The target was a conserved protein from Sulfolobus acidocaldarius, or possibly one domain of it: MSILDQEEFQELNKYKGRLDVDVIRNILEMIEDDYRKSNNILSSAIYAYSENIQFVKQNKAFFDLLLKILQKYANKIGLENVSTLIITVLS

The starting design was a 65-residue minibinder: MNERLRRILARALSSARELAAKNPEVKDEVEREYEELKKELEEAESEEELEEIKERILEIFFRVA

Modelled complex:
């Protein structure tokens, strides 16, 4: 039985080809790096989003969805696996 | 050939296999799929082949996570 919500990742798929995946990967890596110390996904995401605020504001709907997915799954399957899944969907 | 996509998919396949190893209901099935997909990914010559492999990797994620 899957614990992942396929509908959420299908929503991500709508952004394929519409976003700079390299920028998204860099933001996710920043979250991952901070999370290793903080163990707090929300604070790590806020930190990374604030460091990239113009891109995040330009793509607000996507980053709202991204945060929802990170908060839901990071502790269930590991942040690096969630990040890999997100990048795979967007690629 | 999109070598960047190939590398992304290789990482995704490795992650899917790792997650599957924690789920005894699917681990043997996914290990066999991993070996086949790894070979297919190395041999893929077109964007269409890479997209098919991507879909199969995503299906594994949704089964094992």
């Amino acid at each position: 039985m899957s614990i992942l919500d396929q509908e959420e990742f299908q929503e991500l798929n709508k952004y394929k080809g519409r976003l700079d995946v390299d920028v998204i990967r860099n933001i996710l890596e920043m979250i991952e790096d901070d999370y290793r110390k903080s163990n707090n996904i929300l604070s790590s995401a806020i930190y990374a989003y604030s460091e990239n605020i113009q891109f995040v504001k330009q793509n607000k709907a996507f980053f709202d969805l991204l945060l929802k997915i990170l908060q839901k799954y990071a502790n269930k399957i590991g942040l690096e696996n969630v990040s890999t899944l997100i990048i795979t969907v967007l690629s | 050939m999109n070598e960047r996509l190939r590398r992304i998919l290789a990482r995704a396949l490795s992650s899917a296999r790792e997650l599957a190893a924690k789920n005894p209901e699917v681990k043997d099935e996914v290990e066999r799929e991993y070996e086949e997909l790894k070979k297919e990914l190395e041999e893929a010559e077109s964007e269409e082949e890479l997209e098919e492999i991507k879909e199969r990797i995503l299906e594994i994620f949704f089964r094992v996570a």

The site combined the target's C-terminal stretch, from I77 to S91, with residues nearer its N-terminus. On binder helix 1, R4 formed a salt bridge with target D22, S15 hydrogen-bonded to target N81, and L5, I8, A12 and L19 supplied nonpolar contacts. On binder helix 3, E51 paired with target K16, while K54, L58, F61 and F62 lay across the target from T88 and V89 to L4 and F9.

All structures and binding effects here were computed rather than measured. Each round mutated the incumbent, the best design so far.

## Round 1: L19N

The binder bearing L19N was predicted to engage the target far less tightly than the starting design. On helix 1, L19 had rested against target I77 and N81, but with asparagine the complex could not be modeled reliably. A polar amide was probably a poor partner for the hydrocarbon side chain of I77. Leucine was retained.

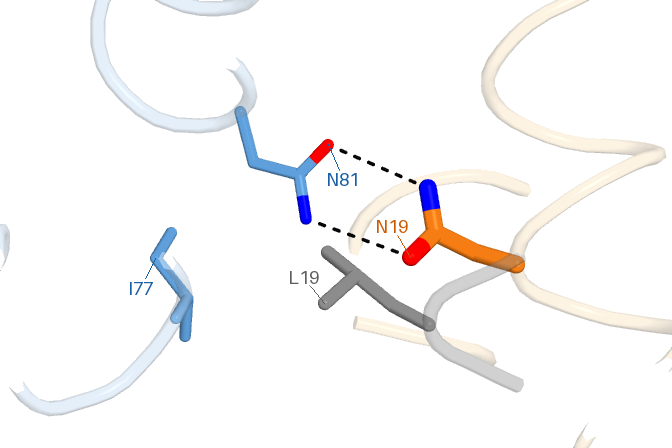
L19N is shown beside target I77 and N81, with the old side chain gray, the new one orange and target residues blue. Dashes in these pictures mark polar contacts in a single prediction; the description keeps to bonds found in a majority of the models.

## Round 2: L5F

In the models, L5F appeared to boost binding. Both leucine and phenylalanine at this helix 1 position lay against S91, the target's last residue. The aromatic ring may have offered a broader surface, but it found no new partner, so the contacts did not establish a cause. The variant became the incumbent.

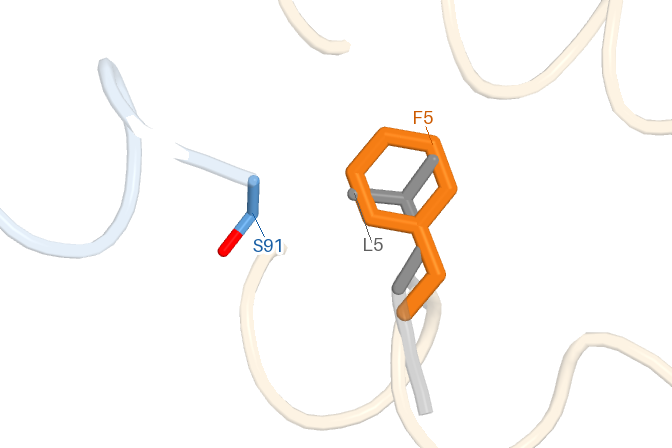
L5F is shown with target S91.

## Round 3: M1S+E51A

Next came M1S+E51A, which improved predicted binding. Binder residue 1, in a loop, made no lasting contact as methionine or serine. On helix 3, alanine removed the salt bridge between E51 and target K16. Exposed ion pairs often contribute little because water solvates the separate charges well, and alanine favors a helix, which might explain why the loss was affordable. Neither mutation was tested alone, so neither could take the credit. Both were carried forward.

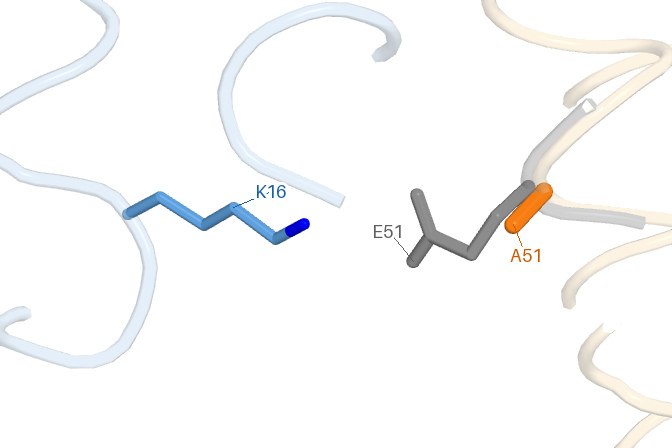
E51A is shown with target K16.

## Round 4: E18A

With E18A, the binder was computed to bind about as strongly as the incumbent. E18, on helix 1, had only grazed target N81, and alanine made no persistent contact. The glutamate therefore seemed to contribute little at this edge of the interface. The mutation was not adopted.

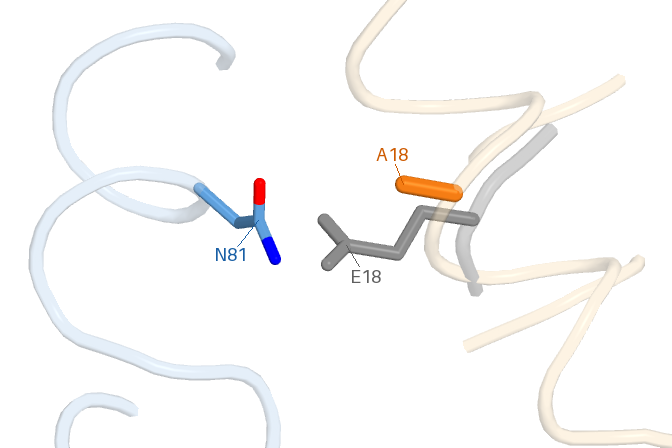
E18A is shown with target N81.

## Round 5: N2S

The N2S variant and the incumbent were predicted to bind about equally. Binder residue 2 sat at the start of helix 1, where neither small polar side chain held on to the target, consistent with a neutral exchange. Asparagine stayed.

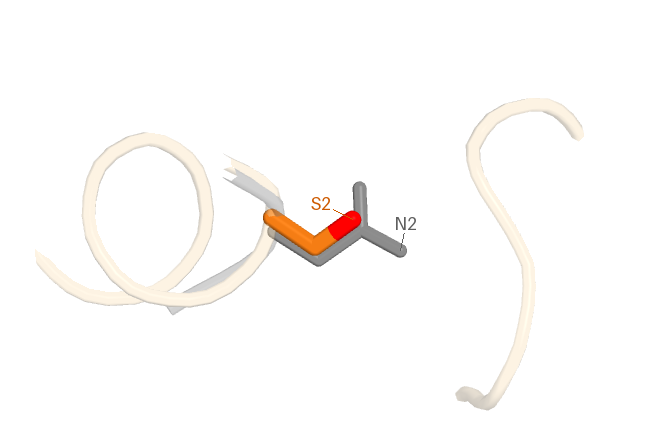
N2S is shown on the binder, with no target residue near enough to draw.

## Round 6: F5L

The F5L variant was modeled as about as good a binder as the incumbent. The restored leucine touched target S91, as phenylalanine had. Elsewhere, binder S15 gained contact with target T84, while binder L58 lost contact with target V89.

This reversal of round 2 did not erase a gain, as might have been expected. With M1S+E51A now present, the advantage of the ring may have depended on the surrounding sequence, or it may never have been robust. The incumbent kept F5.

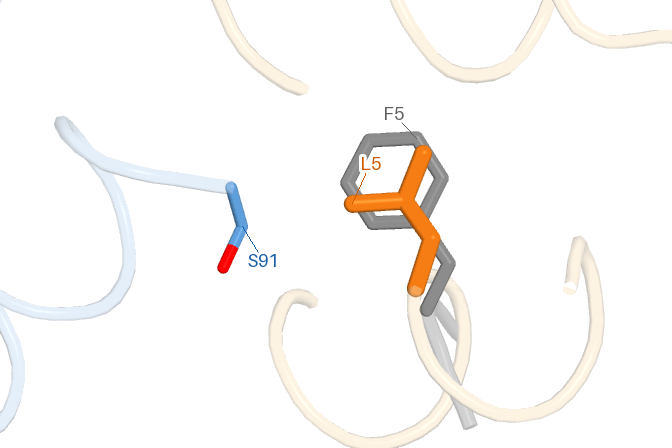
F5L is shown with target S91.

## Round 7: S15Y

The binder bearing S15Y was predicted to engage the target less tightly than the incumbent. On helix 1, serine had hydrogen-bonded to target N81. Tyrosine bonded to target E80 instead and leaned on E80 and T84. Meanwhile, binder I8 parted from target I87, and binder L19 from target I77. Losses on both sides of the mutation suggested that the bulky ring had displaced the helix. Serine was retained.

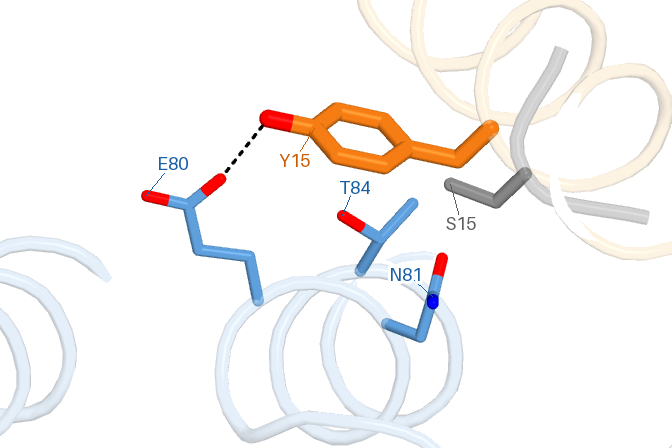
S15Y is shown with target E80, N81 and T84.

## Round 8: E18A+F62Y

By computation, E18A+F62Y appeared to be neutral. Alanine again gave up a marginal contact with target N81. On helix 3, tyrosine reproduced the contacts of F62, nestling against target L4, Q6 and F9 while its backbone hydrogen-bonded to target S2. The added hydroxyl gained no bonding partner on the target, and neither mutation was kept.

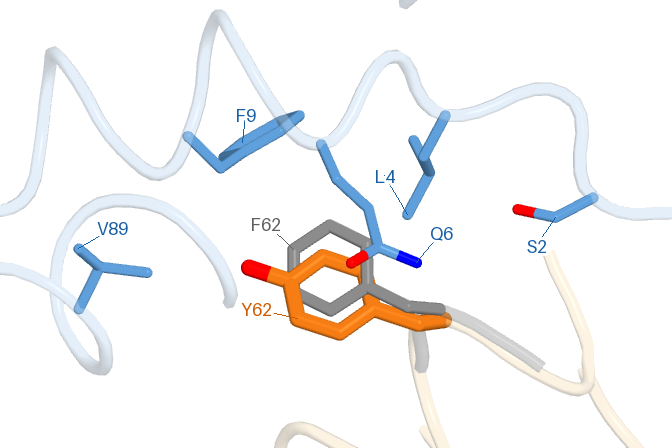
F62Y is shown with target S2, L4, Q6, F9 and V89.

## Round 9: A16V

The next mutation was A16V, which improved modeled binding. Neither alanine nor valine at this helix 1 position maintained contact with the target, so direct contacts did not explain the gain. The larger nonpolar side chain might have filled space within the binder and steadied the helix carrying S15 and L19. V16 joined the incumbent.

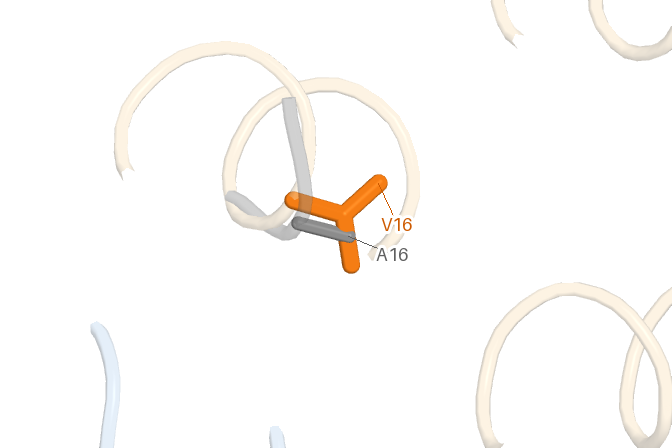
A16V is shown on the binder, with no target residue within drawing range.

## Round 10: L19F

With L19F, the binder was computed to bind far more weakly than the incumbent. Phenylalanine still reached target I77 but no longer touched N81. Binder S15 also lost its hydrogen bond to N81, and binder R11 lost the contact it made with target T84 in the incumbent.

Taken with L19N, this suggested that position 19 required both nonpolar character and a suitable shape, with a rigid ring disturbing the neighboring turns of helix 1. Leucine stayed.

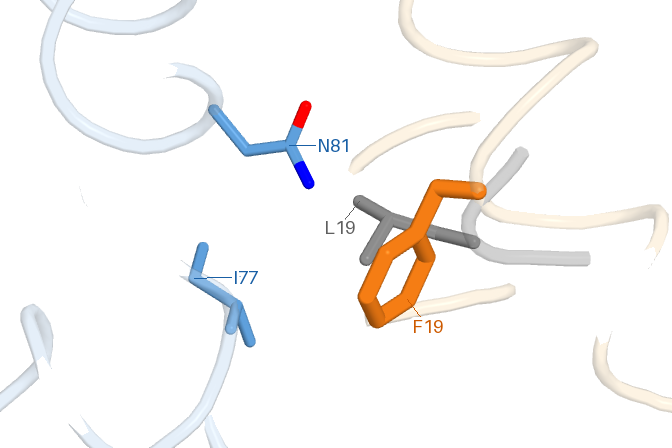
L19F is shown with target I77 and N81.

## Round 11: S15N

Set against the incumbent, the S15N variant had far weaker predicted binding. Asparagine preserved the hydrogen bond to target N81 and added both a hydrogen bond and packing with target T84. However, binder R11 separated from T84, and binder L19 from target I77. As with tyrosine, a larger residue seemed to gain local contacts at the expense of the fit along the helix. The mutation was discarded.

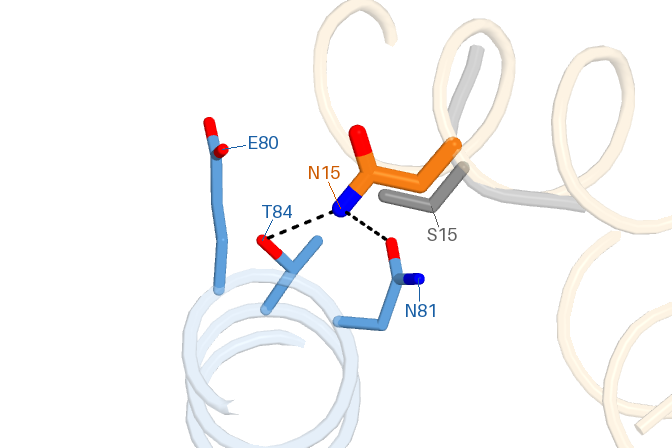
S15N is shown with target E80, N81 and T84.

## Round 12: E18D

The E18D variant was predicted to be about as good a binder as the incumbent. Aspartate kept the negative charge on a shorter side chain and lost the glancing contact with target N81. Binder R11 also lost contact with target T84, which suggested that this loss alone could not account for the large effects in rounds 10 and 11. E18 remained.

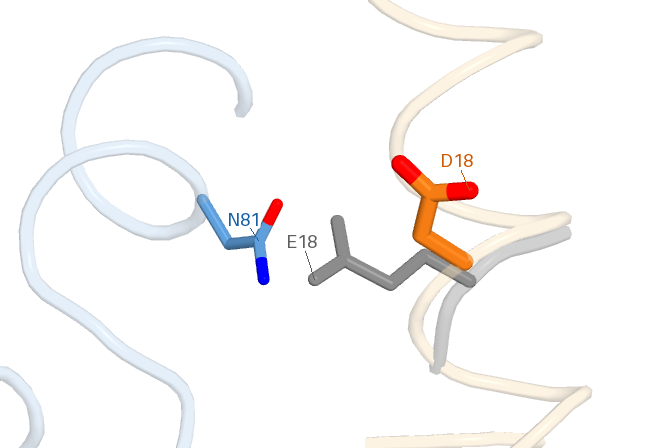
E18D is shown with target N81.

## Round 13: S15L

In the models, the binder bearing S15L engaged the target far less tightly than the incumbent. Leucine pressed against target T84, but its side chain could not replace serine's hydrogen bond to target N81.

Tyrosine, asparagine and leucine were all larger than serine, so the position probably favored a compact hydrogen-bonding group. Size alone did not set the penalty, since tyrosine cost the least, perhaps helped by its bond to target E80. Serine was kept.

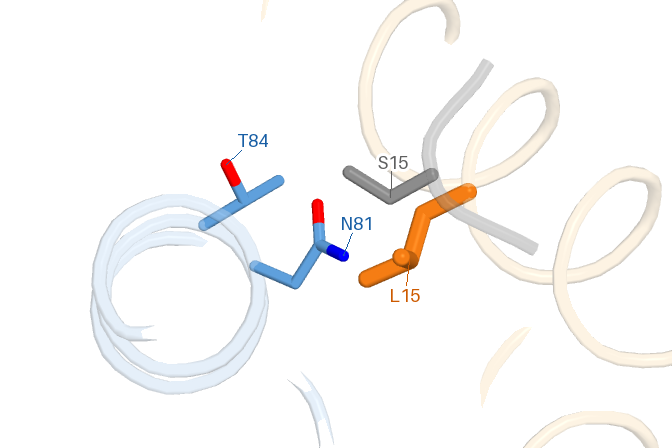
S15L is shown with target N81 and T84.

## Round 14: F62Y+R63A

In the predictions, F62Y+R63A appeared to compromise binding. Y62 again preserved the contacts with target S2, L4, Q6 and F9, and its helix 3 neighbor had no stable target contact as arginine or alanine. Binder R11 lost contact with target T84, but that had been tolerated in round 12, so the contacts offered no clear explanation.

Round 8 cast some suspicion on R63A, although the backgrounds differed and that mutation was never isolated. Both mutations were dropped.

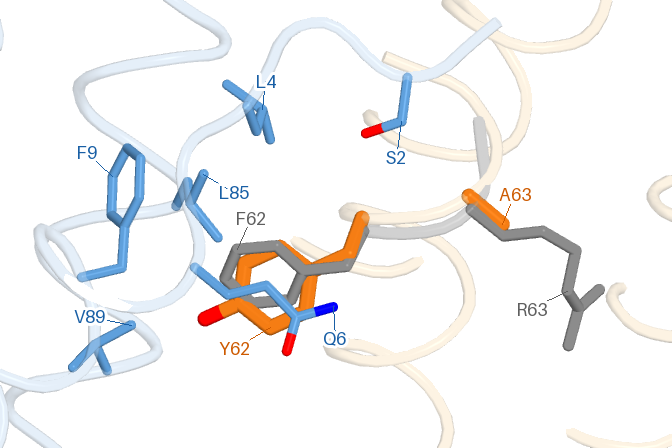
F62Y+R63A is shown with target S2, L4, Q6, F9, L85 and V89.

## Round 15: K54Q

Then came K54Q, which greatly worsened predicted binding. On helix 3, K54 had lain along target T88 and V89 and hydrogen-bonded to the backbone of V89 and S91, despite the nearby positive charge of target K16.

Glutamine removed that repulsion and hydrogen-bonded to K16 and to the backbone of T88 and S91, but it lost the packing against T88 and V89. Binder S15 gained contact with target T84 as binder R11 lost it. Lysine's long hydrocarbon stem and charged tip, well suited to the carbonyl groups exposed at the end of a helix, probably outweighed the repulsion. Lysine stayed.

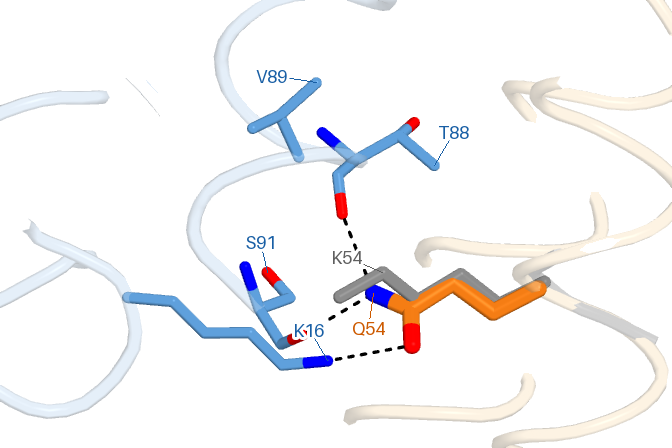
K54Q is shown with target K16, T88, V89 and S91.

## Round 16: I8R

With I8R, the binder was computed to bind more weakly than the incumbent. On helix 1, isoleucine had sat against target I87 and S91. Arginine kept I87, left S91, reached target V21 and formed a salt bridge with target D22. The new ion pair may not have repaid the cost of desolvating and ordering a long charged side chain, particularly with binder R4 already paired to D22. Isoleucine was retained.

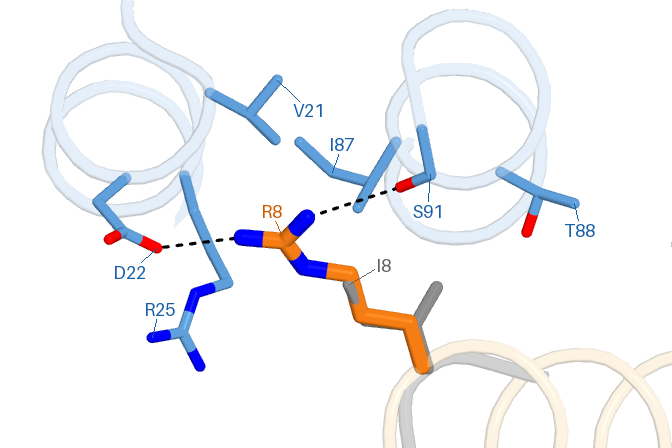
I8R is shown with target V21, D22, R25, I87, T88 and S91.

## The resulting design

The best design carried M1S+L5F+A16V+E51A and was predicted to bind far better than the starting design, with a confidently modeled interface.

Its sequence was: SNERFRRILARALSSVRELAAKNPEVKDEVEREYEELKKELEEAESEEELAEIKERILEIFFRVA

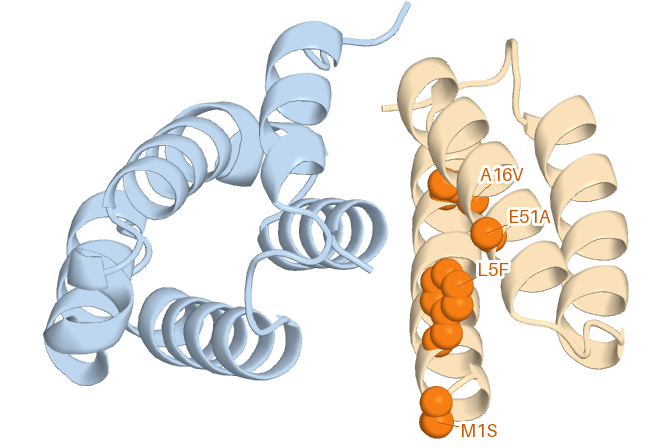
The final complex is shown with the target pale blue, the binder pale orange and side chains that differ from the start as orange spheres.

## What the target favored

On binder helix 1, the predictions favored a branched nonpolar residue at position 8 against target I87 and S91, a small hydrogen-bonding serine at 15 facing target N81, and leucine at 19 against target I77 and N81. Valine was preferred to alanine at 16, apparently indirectly. Binder positions 2 and 18 tolerated the substitutions tried, and the preference for phenylalanine at 5 was uncertain.

On helix 3, the predictions favored lysine at 54 against the target's C-terminal residues, whereas the salt bridge from 51 appeared dispensable. An aromatic ring at 62 consistently covered target L4, Q6 and F9, with no evident benefit from tyrosine. Binder R4, R11, A12, L58, F61 and A65 completed the modeled interface, but their requirements went untested.

The changes to avoid were a larger residue at 15, an amide or aromatic ring at 19, glutamine at 54 and arginine at 8. Several of these added hydrogen bonds or a salt bridge and still lowered predicted binding, so the models favored preserving the close fit of both helices over adding polar contacts at its expense.